Q: The target is a DUF218 domain-containing protein from Actinomycetes.

Target sequence: MIQGVPVPDREQRTITDAQWNDAQVIWDYQQMGHEPRPCSATICLGSHDLGAAAFAARQYHAGLFPVLVFSGGNSPTTADLYPRGEAVHFREHALALGVPDSAILLEPNAGNTGQNITFSREVLLGAGVEVESVMLIAMPYMERRAYATCRKVWPEVDVVCASDPLDFADYVKSIGDERLVIDTMVGDLQRVVEYPKLGFAIEQEVPDDVLAAYERLLHAGFDSRLLKS

Starting nanobody, numbered sequentially along the chain: QVQLVESGGGLVQAGGSLRLSCTASGRTSNIYEMAWFRQAPGKEREFLATVLLITGITYYMDSVKGRFTISRDKGKNTVYLQMDSLKPEDTAVYYCTAVPRGLISKLYWGQGTQVTVSS

Computed backbone of the complex, before any changes:
Amino acid sequence: MIQGVPVPDREQRTITDAQWNDAQVIWDYQQMGHEPRPCSATICLGSHDLGAAAFAARQYHAGLFPVLVFSGGNSPTTADLYPRGEAVHFREHALALGVPDSAILLEPNAGNTGQNITFSREVLLGAGVEVESVMLIAMPYMERRAYATCRKVWPEVDVVCASDPLDFADYVKSIGDERLVIDTMVGDLQRVVEYPKLGFAIEQEVPDDVLAAYERLLHAGFDSRLLKS
Amino acid sequence: QVQLVESGGGLVQAGGSLRLSCTASGRTSNIYEMAWFRQAPGKEREFLATVLLITGITYYMDSVKGRFTISRDKGKNTVYLQMDSLKPEDTAVYYCTAVPRGLISKLYWGQGTQVTVSS
Repeated sequence: MIQGVPVPDREQRTITDAQWNDAQVIWDYQQMGHEPRPCSATICLGSHDLGAAAFAARQYHAGLFPVLVFSGGNSPTTADLYPRGEAVHFREHALALGVPDSAILLEPNAGNTGQNITFSREVLLGAGVEVESVMLIAMPYMERRAYATCRKVWPEVDVVCASDPLDFADYVKSIGDERLVIDTMVGDLQRVVEYPKLGFAIEQEVPDDVLAAYERLLHAGFDSRLLKS
Repeated sequence: QVQLVESGGGLVQAGGSLRLSCTASGRTSNIYEMAWFRQAPGKEREFLATVLLITGITYYMDSVKGRFTISRDKGKNTVYLQMDSLKPEDTAVYYCTAVPRGLISKLYWGQGTQVTVSS
């Protein structure tokens, strides 16, 4: 050490090529592979990723649904970002992008994915919307959990999952925080595995290679978004 | 800060064509999408077309699909709106917008360019 310069890269972990490969495996698994298609309505689940609202606006302009629900209240993660609530800020973004207010319904109270769906169903029913099919819009690595939750709490509706068509590298770049994305993906996969045991979602097959990638990332310390015991 | 400059507006006869351009400058690294809107006198601003800058995917309002084409200049922060088969009802101020991707998203707007289609 010369001149008292701190040890650069001292014990800070960089994301290795192997860890990026494992994260890519999980990213690919989270994609349901559904094609966007006309639906009776769309529910856009709130999060820290305002890009979901922009994607919802693009699907509206493509003519894929007549009505769009923005769902989500405050969470500890988004409270400072969206002080008026996730759904309210997402709606403002969609309005600015040219979605007419008459096409938007607001569900500002949900605190979890199950509530996003059940409360939005209530909002749609209260607005007189006949729902045979729903598009679920969320962060790209939430598609599988959103699907599994909807199939559990609203089994009578046809479900199409959709998200921003960014590949993994471009998505990470757009968020600007590599570790946040990987930690959140790992936590989301944990919920895919654990929520069926709690009755919150349907079970889904998790291939051995996906589970192995998940466990390697856990051992590497990508664990800040796990469920709390 | 991002600044947007539209150009290419003008007077054209019905059935004619115009090509609008919009160039973004400033801190453009987080601009994910660029779009065209228009506002006719006494009407609300309406969406026309958008293009994703990374993928090139485009979306159109039904009323202009087939007549208008949005495109991007790959490697530059410029988008175009090719407007064909123009009608008098296309008369409006045309605005370019840039849509950042991020946690706080304020759209950036140009000052607009006038398009007038005479019968």

All structures and binding outcomes here are computed predictions rather than measurements.

What happens with Tyr32Lys in the binder's CDR1 and Tyr59Ser in its CDR2?

A: Predicted affinity decreases sharply. In the starting design, Tyr32 rests on target Leu166, while Tyr59 lies against target Arg58 and hydrogen-bonds to target Gln59. With both rings gone, the binder cannot be placed reliably, and this variant does not separate the edits. The starting design remains the parent.

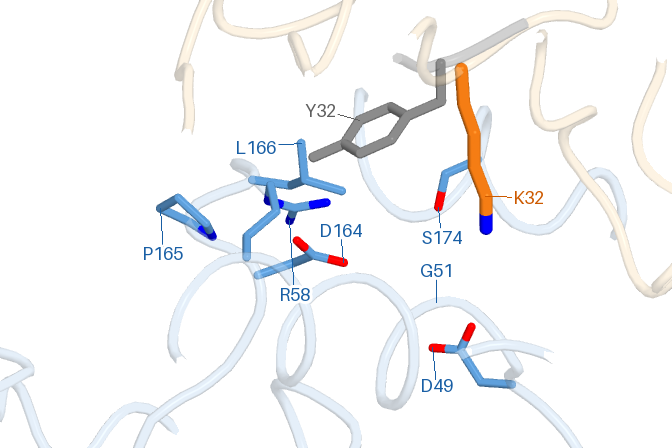
Tyr32Lys, with the old side chain gray, the new one orange and target residues, including Asp164 and Leu166, blue. Only one of the repeated predictions is pictured each time, with dashes for its possible hydrogen bonds; the discussion ignores those that don't recur across predictions.

Q: What about Leu52Arg with Ile57Thr, both in CDR2?

A: The pair is expected to hurt badly and is dropped. Leu52 contacts target Arg58 and Ile57 contacts target Pro165, whereas the variant has no dependable binding geometry. An arginine beside Arg58 may be repelled, and threonine offers the proline less nonpolar surface.

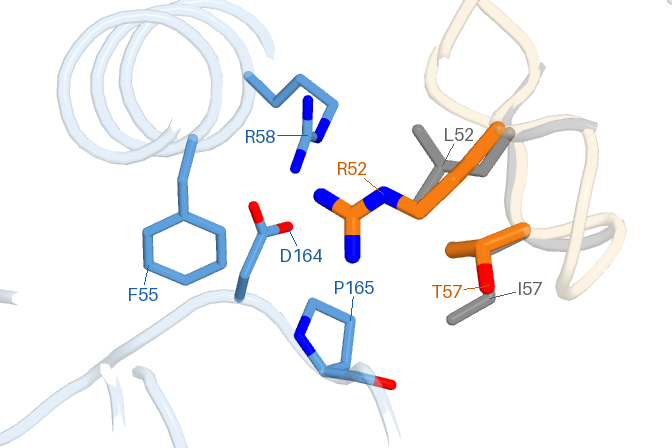
Leu52Arg and Ile57Thr overlaid on the parent's pose, near target Arg58 and Pro165.

Q: How does Tyr59Trp do alone?

A: It underperforms by a wide margin in silico, so Tyr59 stays. Tryptophan still meets target Arg58 but loses the hydrogen bond to target Gln59. Binder Leu52 also leaves Arg58, and binder Leu103 loses its backbone hydrogen bond to target Tyr82, although binder Ser105 gains one to target His93. The larger ring may shift how the whole binder sits.

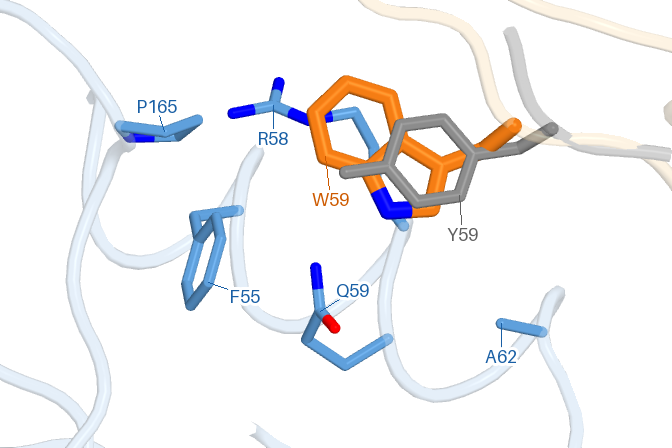
Tyr59Trp beside target Arg58, Gln59 and Ala62.

Q: And Tyr32Phe together with Ser105Gly in CDR3?

A: The modelled interaction gets much weaker, and the parent is kept. Without its hydroxyl, the ring at 32 trades target Leu166 for target Lys173 and Ser174. Ser105 sits against target Leu50, while glycine only grazes that residue and target His93. Either the relocated ring or a more flexible CDR3 could be responsible.

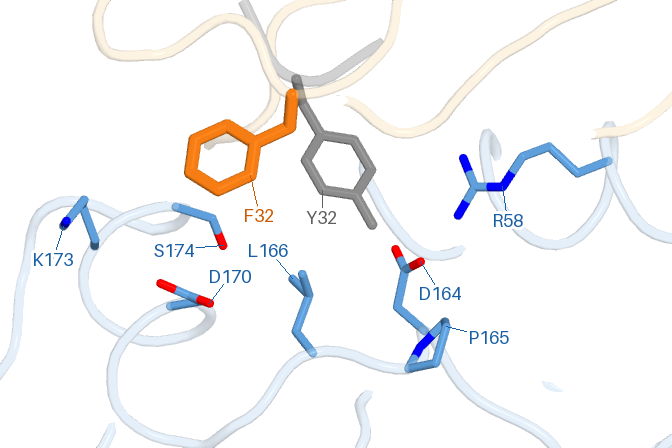
Tyr32Phe with target Leu166, Lys173 and Ser174.

Q: What does Val99Ile do in CDR3?

A: It is predicted to stabilize the complex, and this variant becomes the parent. Valine and isoleucine both lean on target Leu97, in a helix. The partner is unchanged, so the contacts do not explain the gain, but the extra carbon plausibly fills this nonpolar spot more snugly.

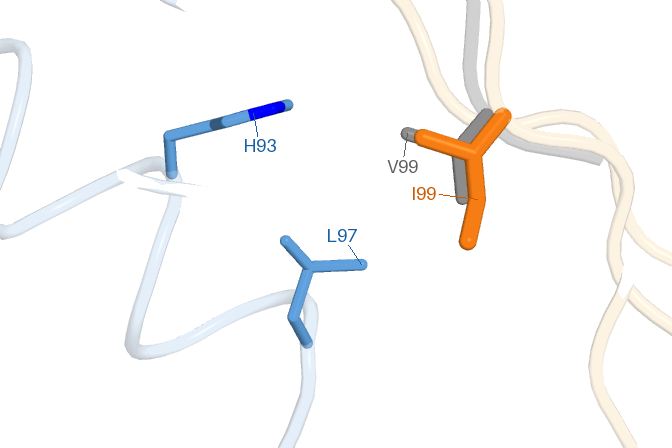
Val99Ile beside target His93 and Leu97.

Q: How about Tyr59Lys with Leu107Asp in CDR3?

A: Predicted affinity decreases steeply, and neither edit is kept. In the parent, Tyr59 contacts target Arg58 and Leu107 covers target Ala96 and Leu97. The variant's placement is uncertain. Both edits look unsuitable, since lysine brings positive charge toward an arginine and aspartate puts a charge on a nonpolar patch.

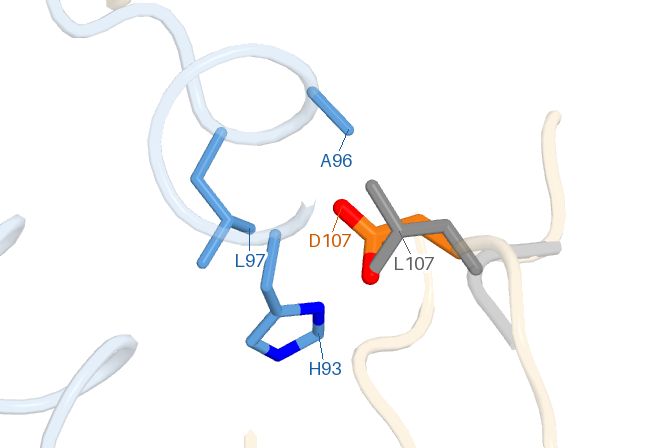
Leu107Asp overlaid on the parent's pose, near target His93, Ala96 and Leu97.

Q: What comes of Leu103Lys, also in CDR3?

A: The modelled interaction is essentially unchanged, so the parent keeps Leu103. Leucine touches target His48 and Leu81 and makes a backbone hydrogen bond to target Tyr82. Of these, lysine retains only Leu81, but it forms a salt bridge with target Asp177, and the backbones of binder Gly102 and target Leu50 now hydrogen-bond. The gains seem to offset the losses.

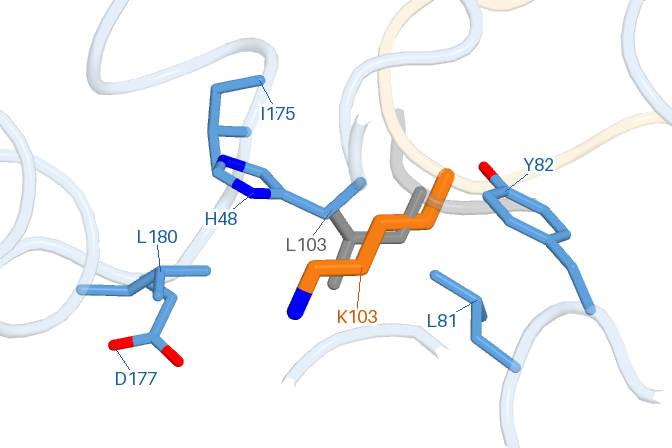
Leu103Lys among target His48, Leu81, Tyr82 and Asp177.

Q: What if CDR2 takes Leu52Ile and Tyr59Met?

A: That combination is predicted to destabilize the complex greatly and is set aside. Isoleucine keeps leucine's contact with target Arg58. Methionine keeps tyrosine's contact with Arg58 and adds target His61 and Ala62, while binder Leu107 picks up target His93. These contacts do not account for the loss. Isoleucine's branching near the backbone or methionine's flexibility might carry a cost.

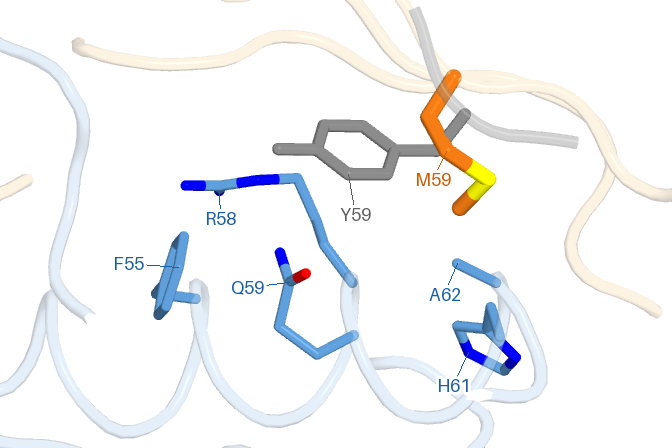
Tyr59Met with target Arg58, His61 and Ala62.

Q: How do Tyr32His and Ile99Glu fare?

A: They underperform severely in silico, leaving the parent as it is. There, Tyr32 touches target Asp164 and Leu166 and hydrogen-bonds to the aspartate, while Ile99 meets target Leu97. No trustworthy arrangement emerges for the variant. Glutamate is probably a poor neighbor for a leucine, though histidine may contribute too.

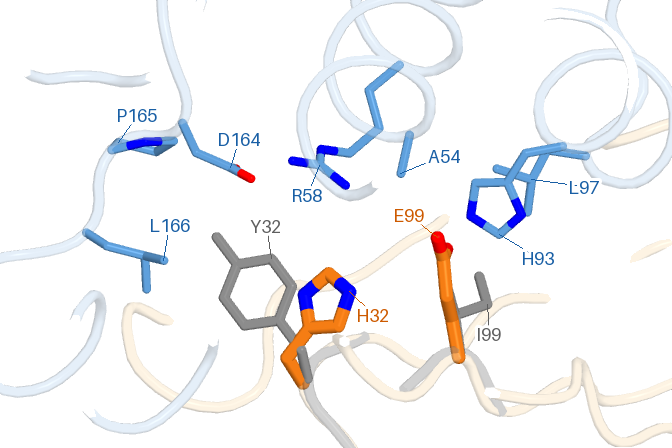
Tyr32His and Ile99Glu overlaid on the parent's pose, with target Leu97, Asp164 and Leu166.

Q: And Tyr59Leu with Ser105Gln?

A: Predicted affinity increases, and both edits join Ile99 in the new parent. Where tyrosine contacts target Arg58, leucine also reaches His61 and Ala62 along the same target helix. Ser105 only brushes target Leu50 and His93 in the outgoing parent, while the longer glutamine settles against Leu50. Binder Leu107 gains target His93, and binder Arg101 loses target Tyr171.

Closer packing at either position could explain the result, and neither edit can be credited alone. Methionine at 59 reaches the same residues in a much poorer variant, so those contacts are no guarantee.

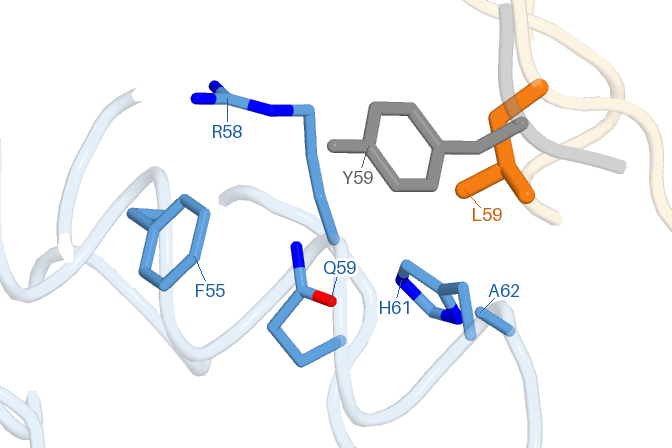
Tyr59Leu with target Arg58, His61 and Ala62.

Q: What about Thr50Tyr in CDR2 with Gln105Trp?

A: The modelled interaction gets far weaker, and both are discarded. Binder Thr50 sits against target Arg58, and Gln105 against target Leu50. With large rings at these positions, the binder finds no clear seat, perhaps because one or both lack room.

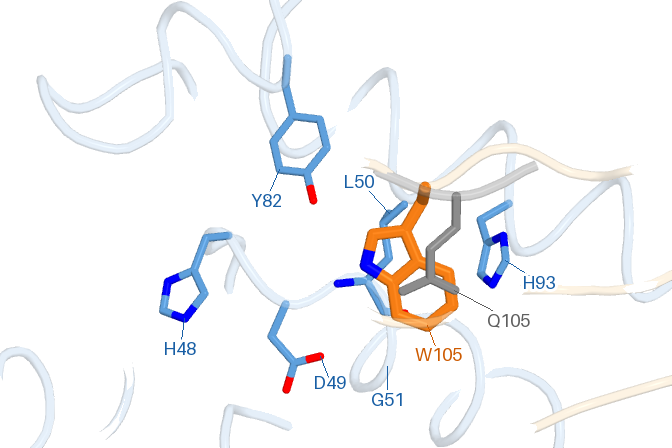
Gln105Trp near target Leu50, Tyr82 and His93.

Q: What follows from Leu52Pro with Arg101Lys in CDR3?

A: These edits are expected to hurt greatly, so the parent stands. Leu52 contacts target Arg58. Arg101 forms salt bridges with target Asp49 and Asp164, lies against target Leu166 and Ser174, and hydrogen-bonds to that serine. The variant cannot be positioned with confidence. Lysine keeps the charge but lacks arginine's broad, forked end, and proline may distort the CDR2 backbone.

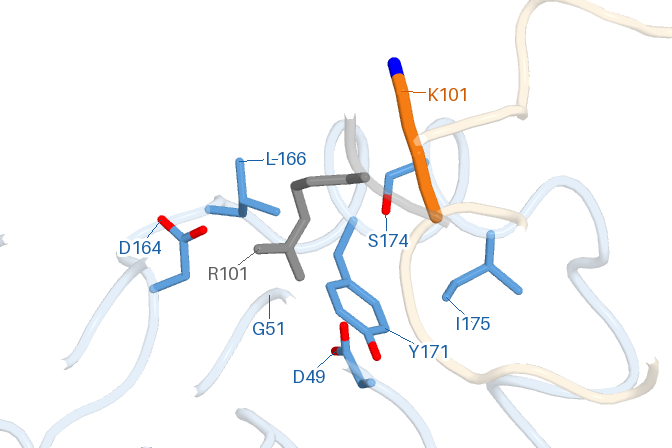
Arg101Lys with target Asp49, Asp164 and Ser174.

Q: What does Tyr32Lys do by itself?

A: It is predicted to destabilize the complex severely and is not kept. Tyr32 has no consistent target contact in this parent, yet lysine leaves the binding geometry unresolved, so direct contacts do not explain the result. The ring may support the binder's loops, or added positive charge may be unwelcome near target Arg58. This edit could also account for the earlier loss alongside Tyr59Ser, leaving serine's own effect unknown.

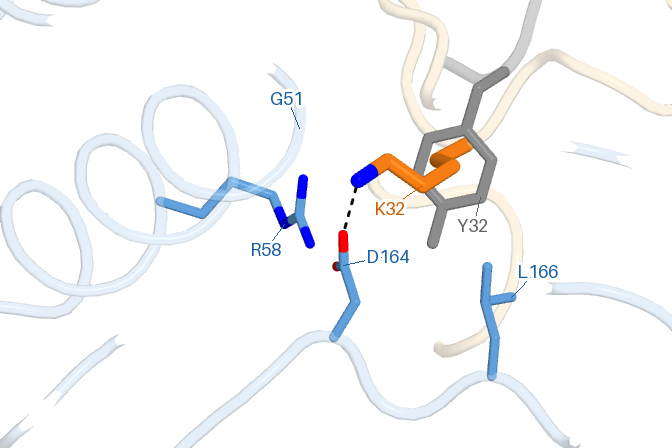
Tyr32Lys near target Arg58, Asp164 and Leu166.

Q: How does Arg101Asn with Leu107Pro turn out?

A: The variant underperforms heavily in silico, and the parent is retained. No reliable complex emerges. Asparagine is short and neutral, so it cannot reproduce the salt bridges from Arg101 to target Asp49 and Asp164. Proline replaces the leucine covering target His93, Ala96 and Leu97, and it restricts the backbone. Either edit might be enough.

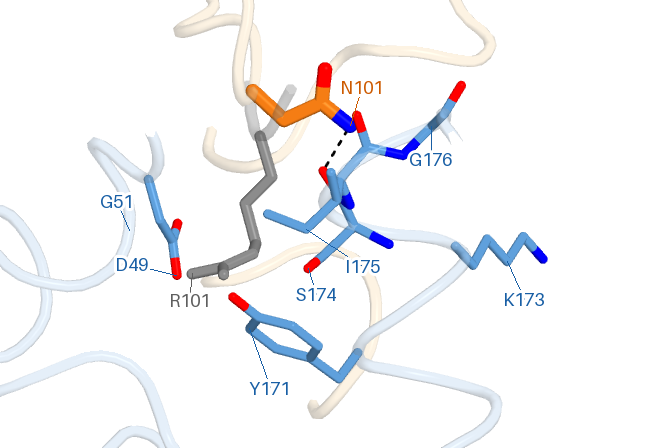
Arg101Asn near target Asp49, Tyr171 and Ser174.

Q: And Leu59Lys alone?

A: Predicted affinity decreases markedly, so Leu59 stays. Leucine lies along target Arg58, His61 and Ala62, while the lysine variant has no well-defined placement. The single edit pins this large loss on position 59, plausibly through repulsion from Arg58 and poorer nonpolar packing.

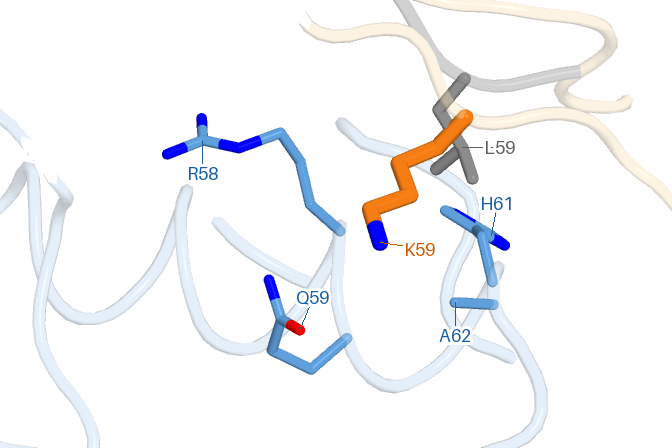
Leu59Lys beside target Arg58, His61 and Ala62.

Q: Which design is best overall?

A: The parent carrying Val99Ile, Tyr59Leu and Ser105Gln. It outperforms the starting design in silico, and its interface is predicted with confidence.

Its sequence: QVQLVESGGGLVQAGGSLRLSCTASGRTSNIYEMAWFRQAPGKEREFLATVLLITGITLYMDSVKGRFTISRDKGKNTVYLQMDSLKPEDTAVYYCTAIPRGLIQKLYWGQGTQVTVSS

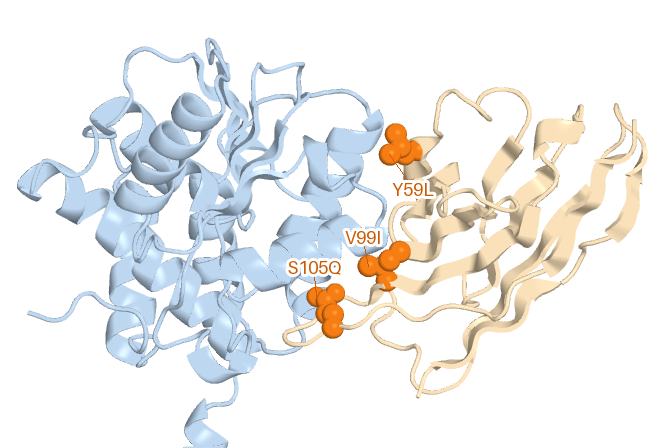
The whole final complex, with the target pale blue, the binder pale orange and side chains that differ from the start as orange spheres.

Q: What does this target want from a binder?

A: The predictions favor nonpolar packing around well-placed charges. In CDR3, Arg101 bridges target Asp49 and Asp164, and arginine looks worth keeping, though its replacements come only in paired edits. Binder Gly102 and Leu103 make backbone hydrogen bonds to target Ser174 and Tyr82 respectively, and binder Leu103 and Ile104 meet target Leu81. Position 103 also accepts lysine, probably because target Asp177 is within reach.

Target Leu97 is best matched by hydrophobic side chains: the binder's framework Phe37, Leu107 and Ile99, where isoleucine is the only edit shown by itself to raise predicted affinity. Target Arg58 pairs with binder Glu33 and is flanked by the binder's uncharged Thr50, Leu52 and Leu59. Leucine at 59 is favored together with glutamine at 105, which rests on target Leu50.

The predictions argue for keeping Tyr32, and directly against lysine at 32 or 59 and tryptophan at 59. Less certainly, because the edits are paired, they discourage acidic residues at 99 or 107, replacing Leu52, proline at 107, glycine at 105 and bulky rings at 50 or 105.